Nanobody design against bacterial dTDP-glucose 4,6-dehydratase

Target, dTDP-glucose 4,6-dehydratase (possibly one domain): MLITRSSNNYGPYQYPEKIIPLFITNAVDDQPLPVYGDGRNVRDWLYVDDNCAGIDLVLREGAPGHVYNVGGGNDVQNLDVTRRILALLGKDERLIRFVTDRPGHDRRYAVDCAKLHGLGWAPRISFETGLERTVEWYVTHPEWWRPIKSGEWRAYYQRQYGDLA

Starting nanobody, numbered sequentially along the chain: EVQLQESGGGLVQAGGSLRLSCAASGSIAGINAAGWYRQAPGKQREVVAVILSNGIPYYVDSVKGRFTISRDNAKNTVYLQMNSLKPEDTAVYYCNVYLYRGGPYEEWGKGTLVTVSS

Here is the predicted structure of the unmutated complex.
Amino acid sequence: MLITRSSNNYGPYQYPEKIIPLFITNAVDDQPLPVYGDGRNVRDWLYVDDNCAGIDLVLREGAPGHVYNVGGGNDVQNLDVTRRILALLGKDERLIRFVTDRPGHDRRYAVDCAKLHGLGWAPRISFETGLERTVEWYVTHPEWWRPIKSGEWRAYYQRQYGDLA
Amino acid sequence: EVQLQESGGGLVQAGGSLRLSCAASGSIAGINAAGWYRQAPGKQREVVAVILSNGIPYYVDSVKGRFTISRDNAKNTVYLQMNSLKPEDTAVYYCNVYLYRGGPYEEWGKGTLVTVSS
């Protein structure tokens, strides 16, 4: 049995409850971007293509009984991610709304990938490039995410974040 | 209610240009985004270009550098300038607008045919 553990994935086709697509799609619609606490929490971001390549390599060459961490090497503060999204979309930082941090909202921001590096894997997509690709994908595919964000999802969003609008 | 009407389609030789217009029956100043989509026979409708409320445009890769989306809020009109047209651009082109008012809403035009001959 082989086990992989990925850091925070991002890229196309991620449901808009996840921070990056949530902030992109909210910003497109001029809706608030809810940032927990002061936004200084750090996360490691792993572009979807790099994650898939890492998993594929472990399936082909991994040692049975081992755990392989797959990380992007991108330690970025949540507020910085938010500002980069707004800059890419040309939107005002007044869309940022700080909300009370949640108990247990604790993420690993560093992932030891030494085993996977030993197999010859390294992330190929920088956070700058991956985020730009992700923003462009969501802006050019509203037919994918707009139906998801209507109706029942909107009720879920209000329960999760309250009425930020 | 915003109603949309496309115009400017037609037959053009490869390498030529067309300018599509999408006239709205009401104000577009408050919309969050406007877009152009196209549907070729037997194919699914696909996005061509989107322009945000602040004027920033986005394009599908196949039209980058050839097409330009713009909007004129005073005239309640969205434009698509299409240069260096190719036969594969042949499709019915639809304009749409996106707005947020307690939930996402979209309005679509009836479409205008663009035929690019080789």

All structures and outcomes here were computed, and none was measured.

Step 1 was Y58→F + Y100→K. In CDR2, Y58 hydrogen-bonded to the target's L88 backbone and lay against L89, V135, E136 and V139; in CDR3, Y100 touched target D29 and Q31. The pair scored above the start and was kept. F58 retained the packing without the hydrogen bond, K100 made no lasting contact, and binder N32 lost its packing against target D29 and its bond to D30. Phenylalanine may suit this largely nonpolar patch, though neither edit was tested alone.

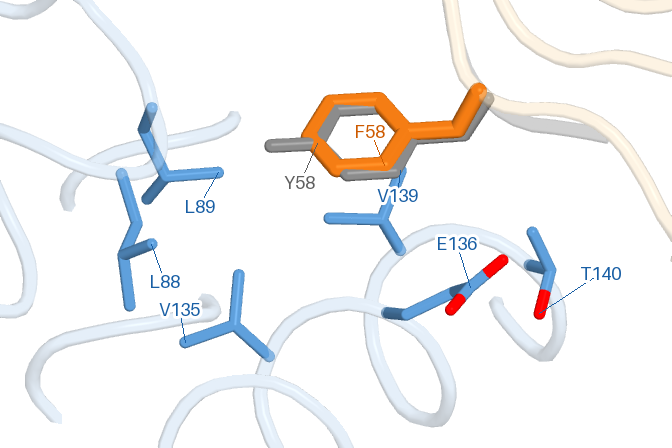
Y58→F among target L88, L89, V135, E136 and V139, with the old side chain gray, the new one orange and target residues blue. Only one of the repeated predictions is pictured each time, with dashes for its possible hydrogen bonds; some don't hold up in repeat predictions, and the text doesn't count them.

Step 2 tried I56→R in CDR2, where isoleucine only grazed target L89 and G90. The predicted effect was positive, and the edit was carried forward. R56 hydrogen-bonded to the target's L88 backbone and rested on L89, while binder N54 gained contact with target K91. Arginine probably helped by reaching a backbone carbonyl with a donor group that isoleucine lacks.

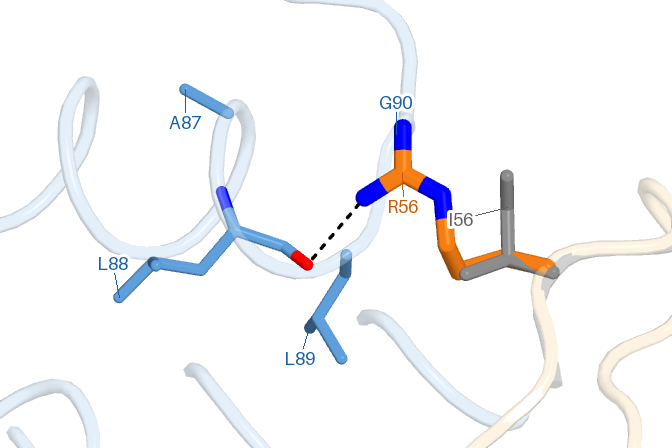
I56→R beside target A87, L88, L89 and G90.

Step 3 combined A33→Q + S53→R + L99→I + R101→E. A33 in CDR1 brushed target V28 and R146, S53 in CDR2 hydrogen-bonded to target D30 and K91, and the two CDR3 residues had no stable partner. By the model, this variant was more likely to bind, and it became the best design so far. Q33 hydrogen-bonded to the target's V139 backbone and R146 and packed against P142 and R146. R53 formed a salt bridge with target D30, while I99 and E101 stayed unengaged. Binder R56 also reached the target's A87 backbone, and binder P104 met target S150. The longer polar side chain at 33 and the charge pair at 53 were plausible causes, but their shares could not be separated.

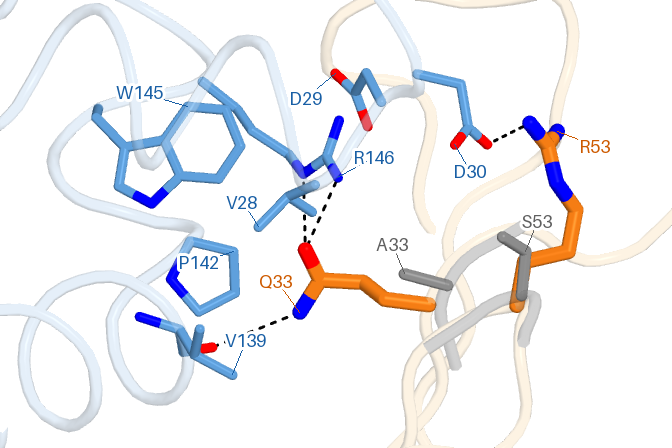
A33→Q + S53→R with target V28, D30, V139, P142 and R146.

Step 4 made I31→A + Y105→F, at CDR1 and CDR3 positions with no persistent target contact. It scored level with the best design so far and was not adopted. Neither new residue engaged the target, which may explain the tie despite some shifts in packing elsewhere.

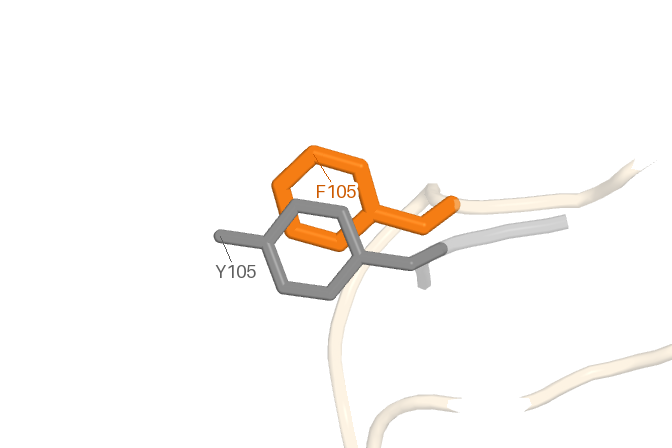
Y105→F, with no target residue near enough to draw.

Step 5 was R53→N + Y98→E. R53 held the salt bridge to target D30, and Y98 in CDR3 lay against target P142 and R146. The predicted effect was strongly negative, and both edits were dropped. The model could not place the nanobody reliably, so no new contacts could be read. Losing the charge pair, the aromatic packing or both could have been responsible.

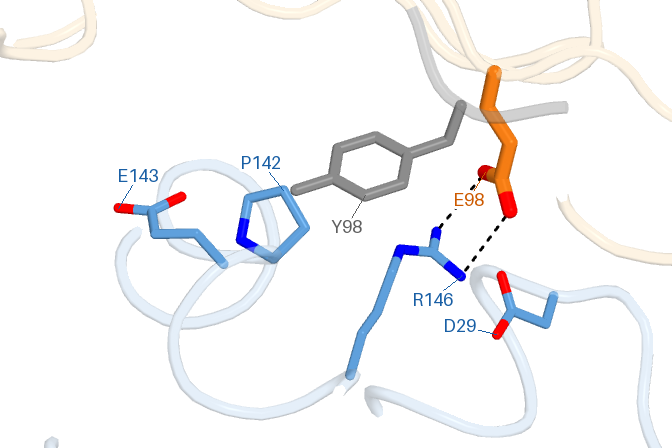
Y98→E near target D29, P142, E143 and R146.

Step 6 introduced N32→Y + Q33→M + R56→S + Y98→E. N32 in CDR1 hydrogen-bonded to target D29, Q33 to target V139 and R146, and R56 to the target backbone at A87 and L88; Y98 covered target P142 and R146. The variant scored far below the best design so far and was discarded. Its position on the target was uncertain. It shared Y98→E with step 5, casting suspicion on that edit, but several hydrogen-bonding side chains had changed too.

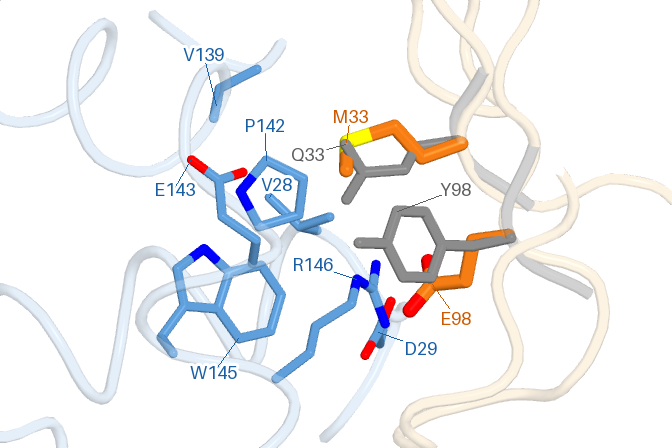
Q33→M + Y98→E overlaid on the earlier pose, with target V139, P142 and R146.

Step 7 tested Q33→R + L52→I + F58→Y + Y98→T. Q33 and Y98 shared target P142 and R146, L52 in CDR2 touched target V28 and L89, and F58 occupied the patch around target V139. These edits were expected to hurt badly and were not kept. No dependable binding arrangement emerged. Reshaping several packed side chains may have spoiled the fit, and R33 might have been repelled by target R146.

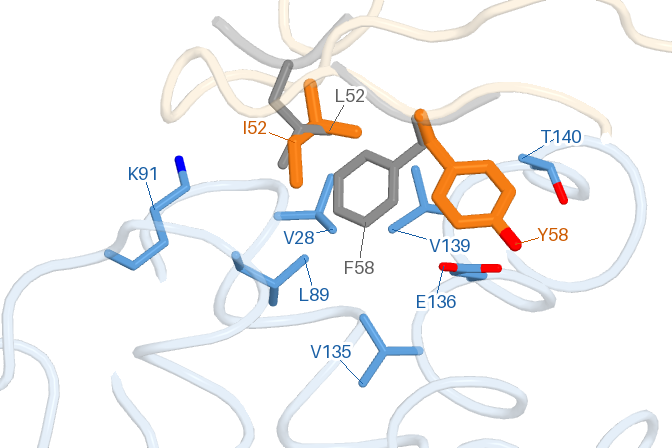
F58→Y + L52→I overlaid on the earlier pose, with target V28, L89, V135 and V139.

Step 8 was Q33→M + E101→S + P104→A + Y105→F. Q33 bonded to target V139 and R146, P104 in CDR3 leaned on target R146 and S150, and E101 and Y105 had no regular contacts. The predicted effect was neutral, so the step 3 design stayed. M33 packed against target V28, P142 and R146, S101 skimmed target D29 and Q31, and A104 and F105 were unengaged. Methionine's packing may have offset the loss of glutamine's hydrogen bonds, and the proline contact appeared dispensable.

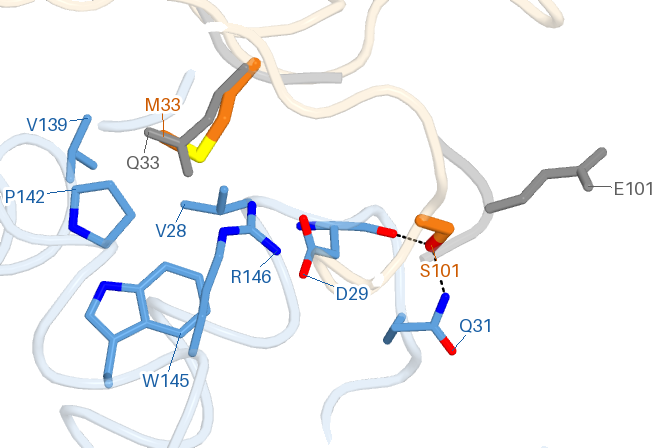
Q33→M + E101→S with target V28, D29, Q31, P142 and R146.

Step 9 paired G103→N + Y105→F in CDR3. G103 lightly touched target R146 and R154, while Y105 had no steady partner. The variant was about as likely to bind, by the model, and was set aside. Neither replacement held a contact, and binder P104 slipped off target S150, suggesting that this stretch contributed little.

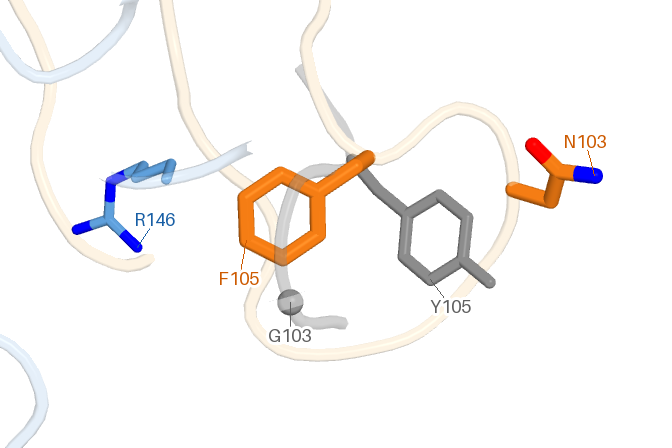
G103→N + Y105→F near target R146, with the old binder superposed on the new pose.

Step 10 tried I31→A alone, at a position without lasting target contact. It was expected neither to help nor to hurt, and I31 stayed. A31 was equally unengaged, consistent with step 4. Elsewhere, binder N32 gained packing against target D29, and binder L52 lost target L89.

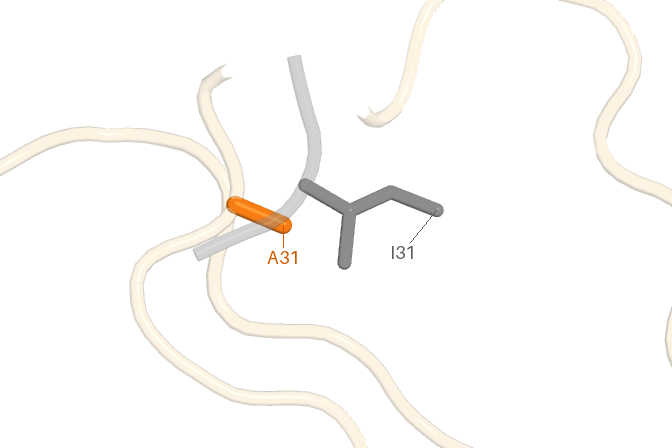
I31→A, with no target residue within drawing range.

Step 11 combined Q33→L + L52→G + F58→W + Y98→R. Q33 and Y98 met target P142 and R146, while L52 and F58 both touched target L89. The model rated the variant much less likely to bind, and it was dropped. It had no clear placement on the target. Possible causes included a gap left by glycine, crowding by tryptophan and a positive charge beside target R146.

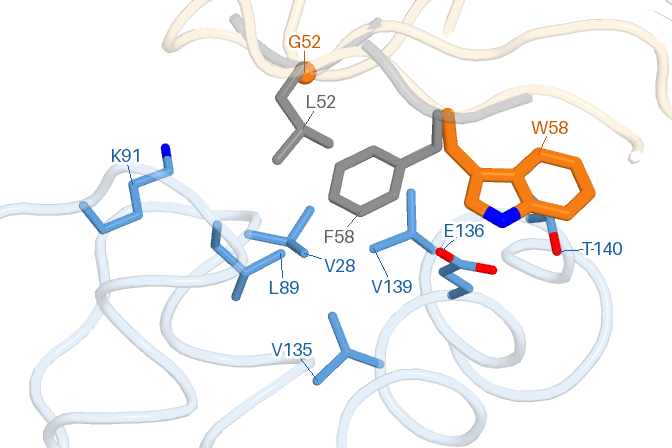
F58→W + L52→G overlaid on the earlier pose, with target V28, L89, V135 and V139.

Step 12 made Q33→L + F58→S. Q33 bonded to target V139 and R146, and F58 covered target L89, V135, E136 and V139. The pair had a large negative predicted effect and was rejected. The modelled complex was too uncertain to interpret. Since nonpolar methionine had been tolerated at 33, losing the ring at 58 seemed the likelier cause, although branched leucine could also have fitted poorly.

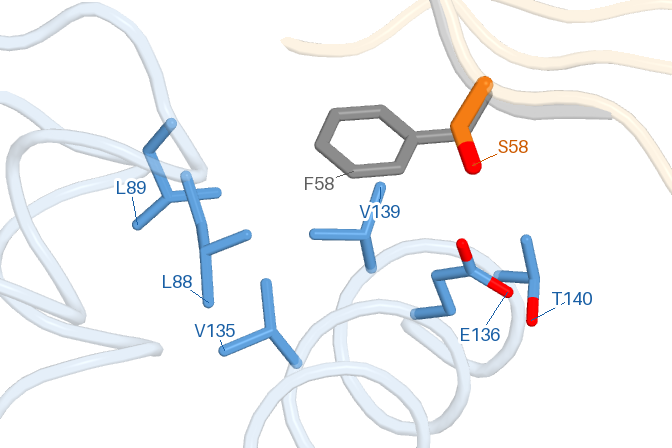
F58→S overlaid on the earlier pose, with target L89, V135, E136 and V139.

Step 13 was R56→L + F58→I. R56 bonded to the target's A87 and L88 backbone, next to the patch under F58. This scored far below the best design so far and was not retained. L56 still touched target L89 but had no side-chain donor, and I58 reached only target E136 and V139. Binder L52 lost its packing and Q33 lost some, though Y98 gained a bond to the target's E143 backbone. A looser fit across CDR2 probably outweighed that gain.

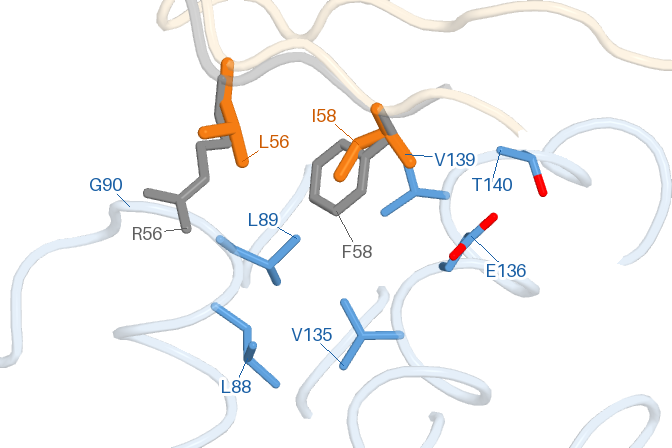
R56→L + F58→I with target L88, L89, E136 and V139.

Step 14 restored starting residues with Q33→A + R53→S + R56→I + F58→Y. The outgoing side chains bonded to target V139, R146, D30, A87 and L88 and covered the nonpolar patch. The reversal was expected to hurt greatly and was dropped. A33 and I56 made only glancing contact, S53 hydrogen-bonded to target D30 and K91, and Y58 regained the target's L88 backbone but lost L89 and V135. This suggested that these positions together carried much of the earlier improvement.

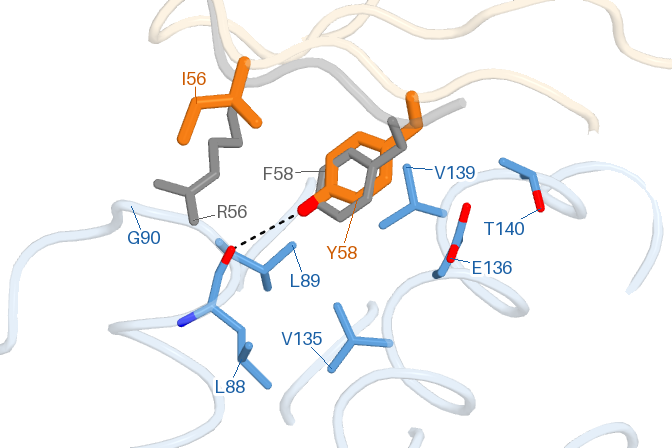
R56→I + F58→Y with target L88, L89, G90, E136 and V139.

Step 15 tested F58→W alone, replacing the ring that lay on target L89, V135, E136 and V139. The predicted effect was negative, so F58 stayed. W58 lost target V135. Binder Q33, L52 and R56 each gave up some contact, although the G102 backbone gained a bond to target D29. The larger ring probably nudged the interface out of its fit.

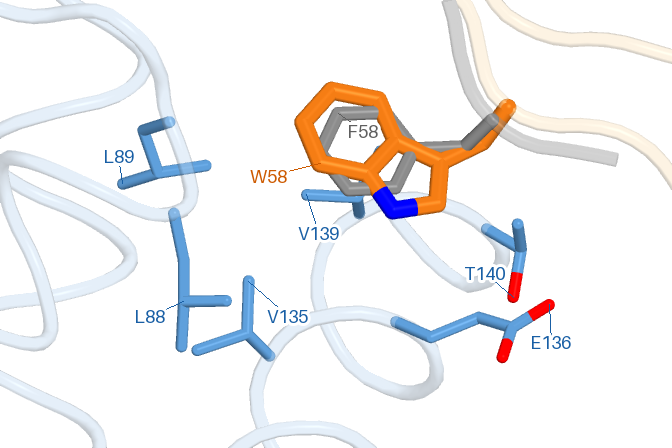
F58→W among target L89, V135, E136 and V139.

The best design overall came from step 3 and scored far above the start, with a confidently predicted interface. It carried A33→Q + S53→R + I56→R + Y58→F + L99→I + Y100→K + R101→E.

Final nanobody: EVQLQESGGGLVQAGGSLRLSCAASGSIAGINQAGWYRQAPGKQREVVAVILRNGRPFYVDSVKGRFTISRDNAKNTVYLQMNSLKPEDTAVYYCNVYIKEGGPYEEWGKGTLVTVSS

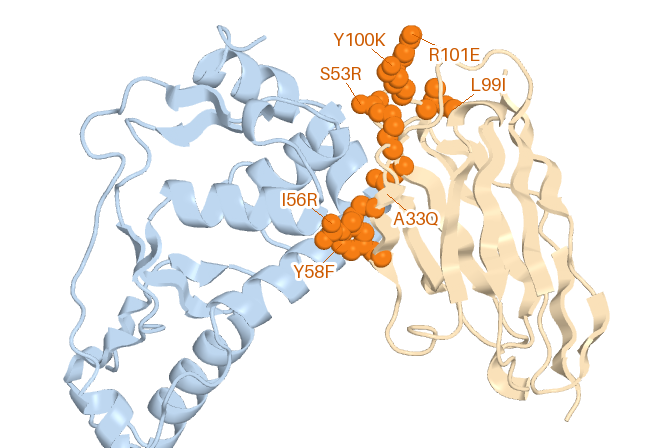
The final complex, with the target pale blue, the binder pale orange and side chains that differ from the start as orange spheres.

The predictions favored nonpolar packing edged by polar contacts, much of it from CDR2. Phenylalanine at binder position 58 best suited the target's L89, V135, E136 and V139 patch, with binder V47, V50 and L52 packing nearby. Long donor side chains were favored at 56 and 53, where arginines reached the target's A87 and L88 backbone and acidic D30, respectively. Binder N32, N54 and K64 added polar contacts. Against target P142 and R146, the favored designs had tyrosine at 98 and glutamine at 33, with methionine apparently tolerated at 33. The edits tried at binder 31, 101 and 103 to 105 made little difference.

The predictions argued against a larger ring at 58. They also disfavored variants with a nonaromatic residue at 58, shorter side chains at 53 or 56, or replacements for L52 or Y98, although those edits were only seen in combination with others.